# Interface edits in a minibinder against a RelE/ParE family toxin

An arginine in the target's N-terminal loop places a positive charge at the rim of a site built largely from helix and strand. The target is a type II toxin-antitoxin system RelE/ParE family toxin from Streptosporangiales, possibly a single domain of it, and the binder has 89 residues.

Target sequence: MRDQDGMRRLVAAINLLADEPRPPEAFIRGEYHRLRVGPYRIMYLIQDQLVTIDHIDRIAEQSE

Starting binder: DRPPIKINIGTFRDPKTGKNVTLFIVEQDPNGKIRVRIANPYYFTKEEIEEFDRKVAEARKNAKSSEELMVAILSITMDISDRIIARVQ

Computed backbone of the complex, before any changes:
Amino acid sequence: MRDQDGMRRLVAAINLLADEPRPPEAFIRGEYHRLRVGPYRIMYLIQDQLVTIDHIDRIAEQSE
Amino acid sequence: DRPPIKINIGTFRDPKTGKNVTLFIVEQDPNGKIRVRIANPYYFTKEEIEEFDRKVAEARKNAKSSEELMVAILSITMDISDRIIARVQ
């Protein structure tokens, strides 16, 4: 069963990106933006009025 | 108005073709409405498609908010994606 608290945090972060796609905690590499949310990492693009989440990785603590 | 969001779920590199694949696309429009679709049915069994349809229908009936529905949809799509990706590796 997938961790509901982690998923709630992930969804809350995605909703905030809709309102503010460039939060100060996001890292920028080229065209990609990267945002860590607990065990998840969101890789996304901003194109005019669209936030496209390219993929979401589940990361282990040792990969930090 | 709030911009729309598009979320690719179940991205992986197909080891037979070397190409990147996305299994599901989840979208939320400015009004908060959530749509979800299978983007590459080739990789799914009939049982997995039926599971997706059933679980999404249940989530739409039971969710009390768009946020709760998105949690359910992402959980459903990620769980099915993990199983498909493990099978095709």

The binder's first strand pairs with target V51 and I53, while its second helix covers target M7, R8 and V11 and forms salt bridges with the arginine, R2. All structures and outcomes here are computed, and none has been confirmed by experiment. Each design makes one edit to the parent sequence, meaning the best sequence so far.

## A distal loop and the paired strand

Design 1 introduces S65T at a binder loop serine with no steady target contact. In summary, the predicted change is neutral. Threonine also stays clear of the target, which probably explains the result, and S65 is retained.

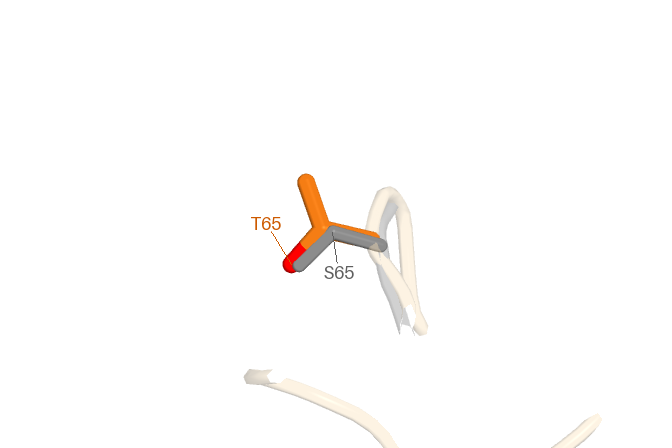
Close-up of S65T, with the old side chain gray and the new one orange; target residues, otherwise blue, are too distant to appear. Throughout, dashed lines are the polar contacts of just the one model drawn; a bond that most other predictions lack is treated as absent in the text.

Design 2 makes K6E in the first strand, where the lysine's backbone hydrogen-bonds to target V51 and I53. The predicted consequence is preserved binding. Glutamate keeps these bonds, although binder T11 loses contact with target H55. Main-chain pairing plausibly tolerates the charge reversal. K6 stays.

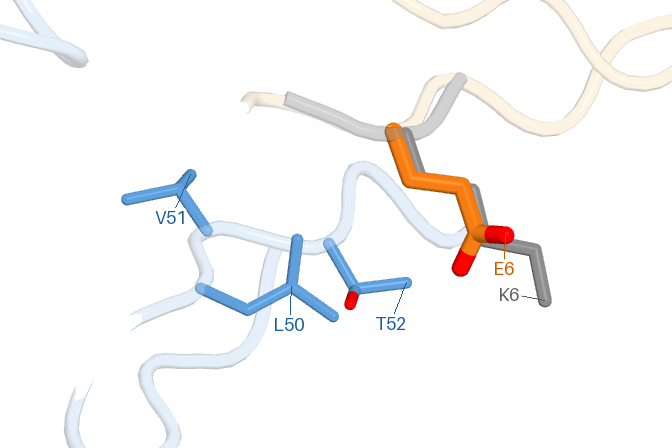
K6E beside target L50, V51 and T52.

Design 3 makes P4F, replacing a strand proline that rests against target L50. With P4F in place, the binder is predicted to outperform the parent sequence. F4 forms backbone hydrogen bonds with target Q49 and V51, and binder P3 gains contacts with target Q49, L50 and V51. Proline lacks an amide hydrogen, so its replacement probably lets the strand pairing extend. P4F is carried forward.

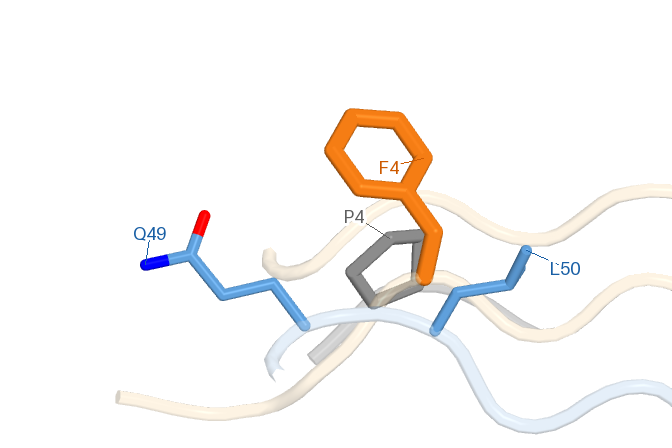
P4F beside target Q49 and L50.

## The second helix

Design 4 introduces L74G, removing a leucine side chain that lies against target M7. Relative to the parent sequence, the edit seems to leave modelled complex formation unaffected. Glycine only grazes M7, suggesting that this packing is dispensable. The edit is not kept.

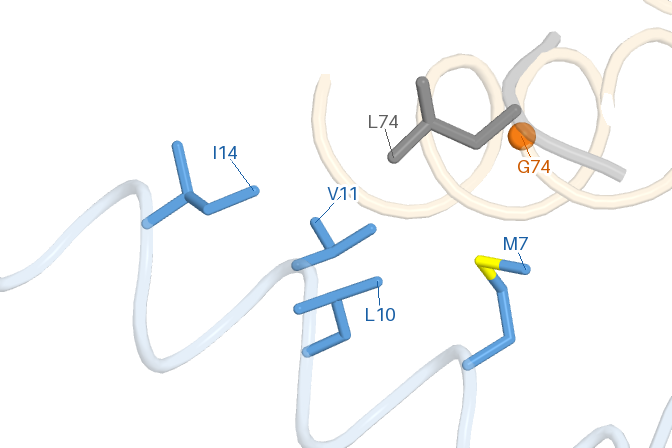
L74G near target M7, L10, V11 and I14.

Design 5 makes the same M7-facing position polar with L74N. Applied to this binder, the edit is predicted to be neutral for binding. Asparagine maintains contact with target M7, so the position apparently does not require a hydrophobic residue. L74 remains.

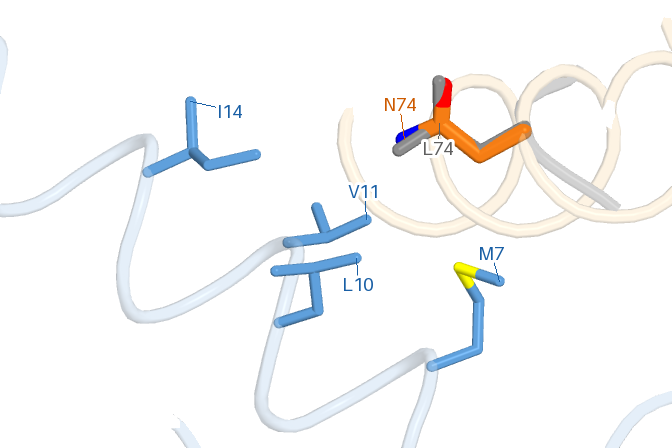
L74N near target M7, L10, V11 and I14.

Design 6 makes S75M at a serine in marginal contact with target R2, Q4 and M7. The computed result is a neutral change. Methionine settles against Q4 and M7, but target R2 loses its hydrogen bond to the binder's M78 backbone and its salt bridge to binder D79. Gains and losses may cancel, and S75 stays.

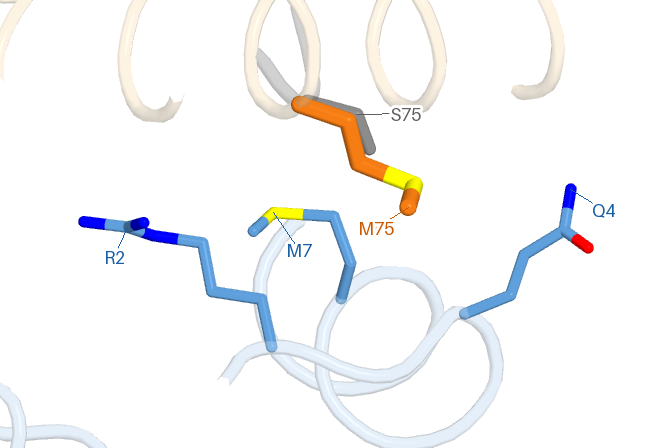
S75M beside target R2, Q4 and M7.

## The N-terminal loops of both chains

Design 7 introduces P3Y at a loop proline touching target A18, Q49, L50 and V51. The consequence is stronger predicted binding. Tyrosine keeps those contacts, reaches target P21 and forms a backbone hydrogen bond with A18. Nearby, binder D1 gains a backbone hydrogen bond to target Q49, and binder F4 and I5 now meet target L50 and V51, respectively. The new backbone bond and longer side chain may together seat the whole segment more closely. P3Y is carried forward.

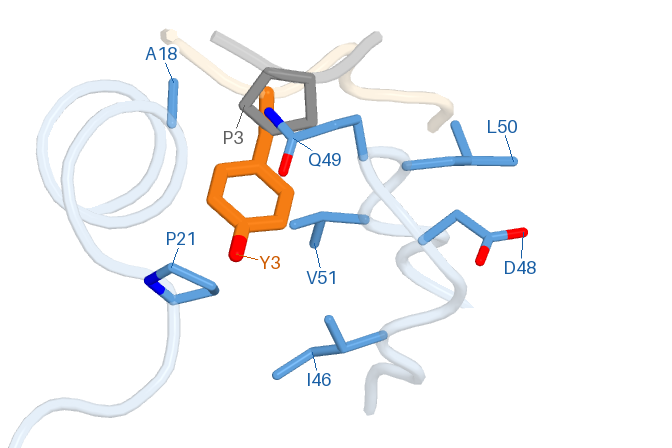
P3Y among target A18, P21, I46 and D48 through V51.

Design 8 makes D79F, replacing a helix aspartate that forms a salt bridge with target R2. With this edit, the binder is expected to match the parent sequence. Phenylalanine finds no stable partner, and binder M78 and D82 also lose their contacts with that arginine. The contacts do not explain why these losses are tolerated. D79 is retained.

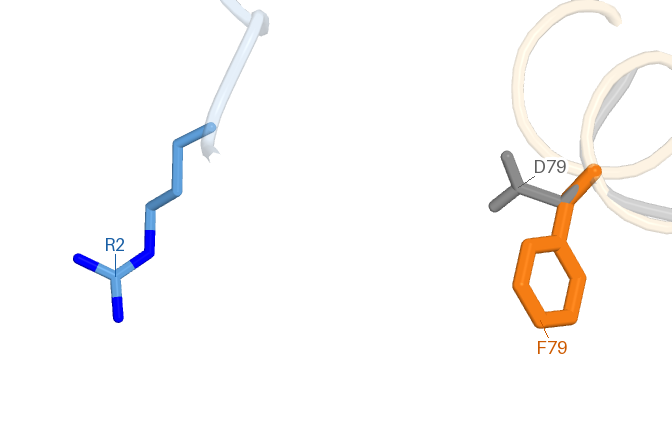
D79F near target R2.

Design 9 applies R2P to the binder's own R2, which hydrogen-bonds to the backbone of target N15, touches A18 and forms a salt bridge with D19. Relative to the parent sequence, predicted complex formation appears unaffected. Proline keeps only the A18 contact. The lost polar interactions may be worth little because water competes for them. Binder R2 stays.

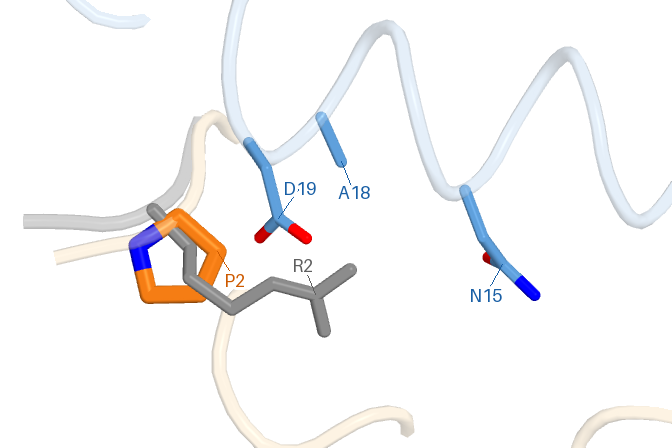
Binder R2P beside target N15, A18 and D19.

## The paired strand and its leading loop

Design 10 makes N8F at an asparagine that pairs with the backbone of target I53 and touches D54. The edit is predicted to be neutral for binding. Phenylalanine preserves both interactions and also reaches target T52, an addition that seems to matter little beside the backbone pairing. N8 remains.

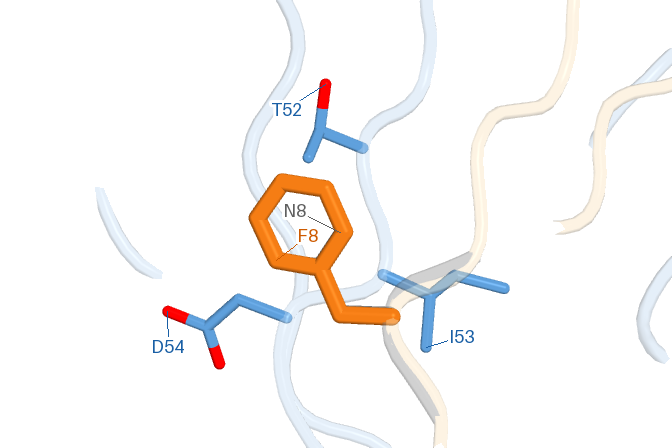
N8F beside target T52, I53 and D54.

Design 11 introduces Y3R, replacing the tyrosine that bonds to target A18 and lies against P21 and Q49 through V51. In summary, the modelled change is neutral. Arginine keeps the A18 backbone bond and the packing, except with L50. It also hydrogen-bonds to the backbone of target D48, but approaches the like charge of target R22. Binder R2 gains a hydrogen bond to target N15, while binder D1 and Q28 lose theirs to target Q49 and N15. Features shared by both residues, notably the A18 bond and P21 contact, probably matter more than aromaticity. Y3 stays.

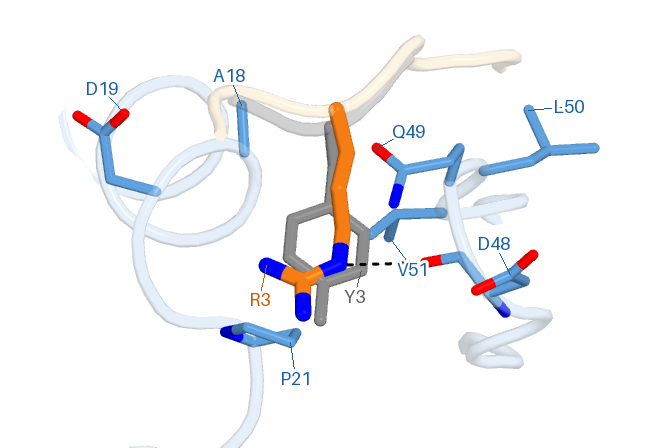
Y3R among target A18, D19, P21 and D48 through V51.

Design 12 makes F4N, where phenylalanine pairs with target Q49 and V51 and leans on L50. The expected consequence is preserved binding. Asparagine retains all of this and adds a hydrogen bond to the Q49 backbone, suggesting that the ring is unnecessary. The parent sequence keeps F4.

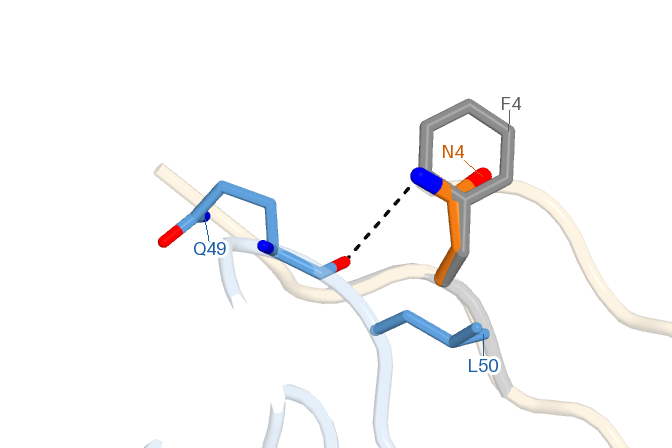
F4N beside target Q49 and L50.

## The acidic patch on the second helix

Design 13 introduces D82M at another aspartate bridged to target R2. With D82M in place, the binder is predicted to match the parent sequence. Methionine contacts target M1 instead, and target R2 also loses its bonds to binder D79 and the M78 backbone. Together with D79F, this suggests that the polar network contributes little overall. D82 is retained.

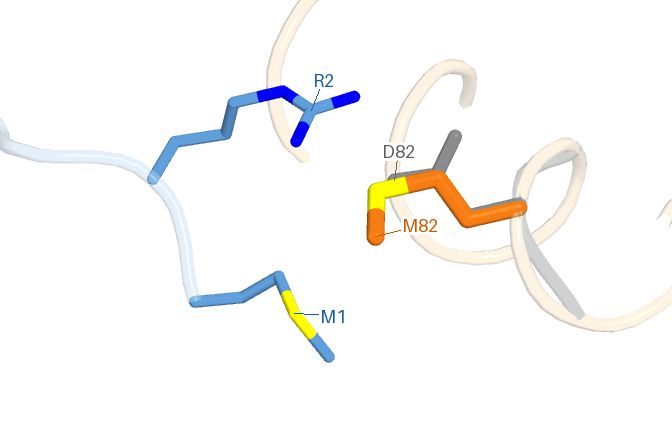
D82M near target M1 and R2.

## Side chains along the paired strand

Design 14 makes K6Y at a lysine that pairs with target V51 and I53 and, in this parent sequence, touches T52. The edit seems to leave computed complex formation unaffected. Tyrosine keeps the same contacts, and binder N8 gains a hydrogen bond to the backbone of target I53. Similar results for lysine, glutamate and tyrosine point to a main-chain role. K6 stays.

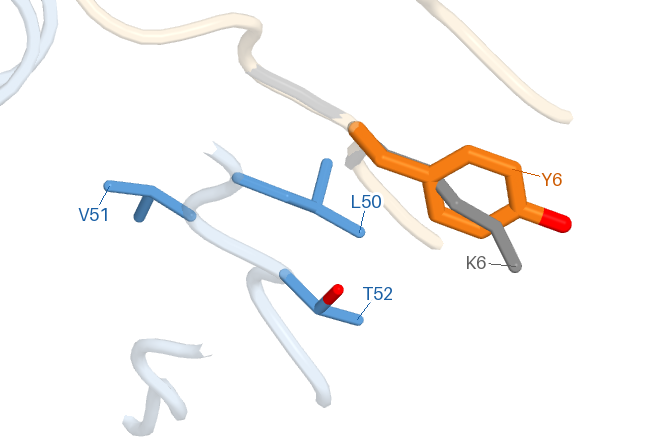
K6Y beside target L50, V51 and T52.

Design 15 introduces F4A, removing the ring that rests on target L50. Applied to this binder, the edit is predicted to be neutral. Alanine loses that contact but keeps the backbone bonds to target Q49 and V51, supporting the inference that P4F helps by removing proline. F4 remains.

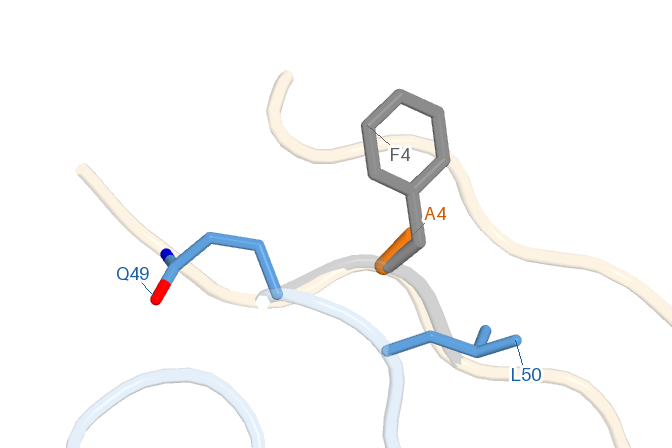
F4A beside target Q49 and L50.

Design 16 makes F4Y, adding a hydroxyl to the same L50-contacting ring. The predicted result is a neutral change. Tyrosine reproduces the backbone pairing and the packing, and its hydroxyl apparently adds nothing. The edit is not kept.

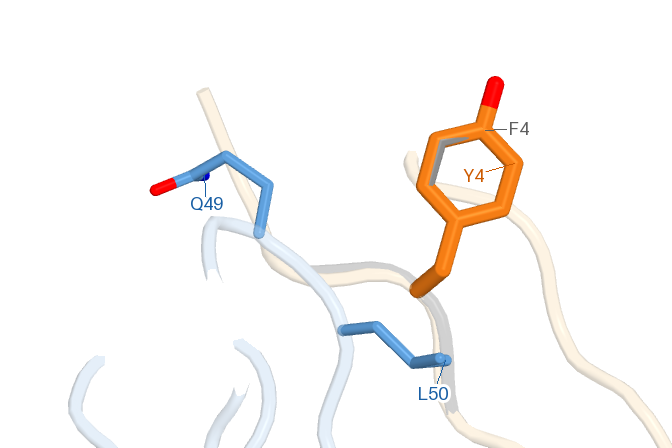
F4Y beside target Q49 and L50.

## The whole interface

The best design overall is design 7, which combines P4F and P3Y and is predicted to be far better than the starting binder, with a confidently modelled interface.

Final binder: DRYFIKINIGTFRDPKTGKNVTLFIVEQDPNGKIRVRIANPYYFTKEEIEEFDRKVAEARKNAKSSEELMVAILSITMDISDRIIARVQ

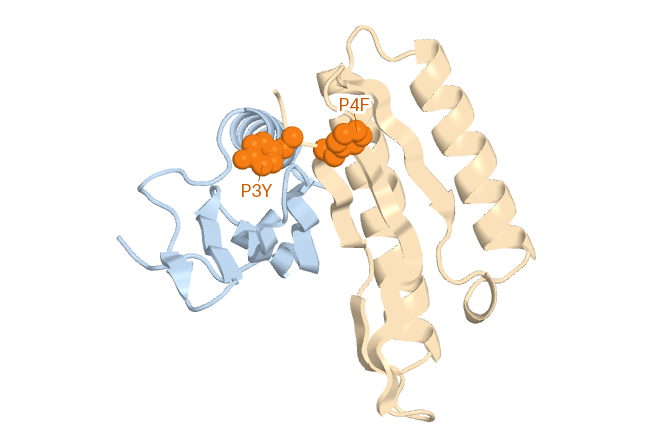
The final complex, with the target pale blue, the binder pale orange and the side chains changed by P3Y and P4F as orange spheres.

The predictions favor a binder whose positions 4, 6 and 8 pair through the backbone with target Q49, V51 and I53. Side-chain identity there is permissive: position 4 accepts phenylalanine, tyrosine, asparagine or alanine. At binder position 3, they favor a residue that bonds to the backbone of target A18 and is long enough to reach P21, as tyrosine and arginine are.

Binder I5, I7, M70, V71 and M78 supply hydrophobic packing against target residues including M7, V11, I14, I53 and I56, although no edit tests their requirements. The salt bridges to target R2 and D19 appear dispensable, and extra bulk at binder positions 6, 8 and 75 brings no predicted gain. The feature to avoid is proline at binder positions 3 and 4, where it appears to prevent backbone hydrogen bonding with the target.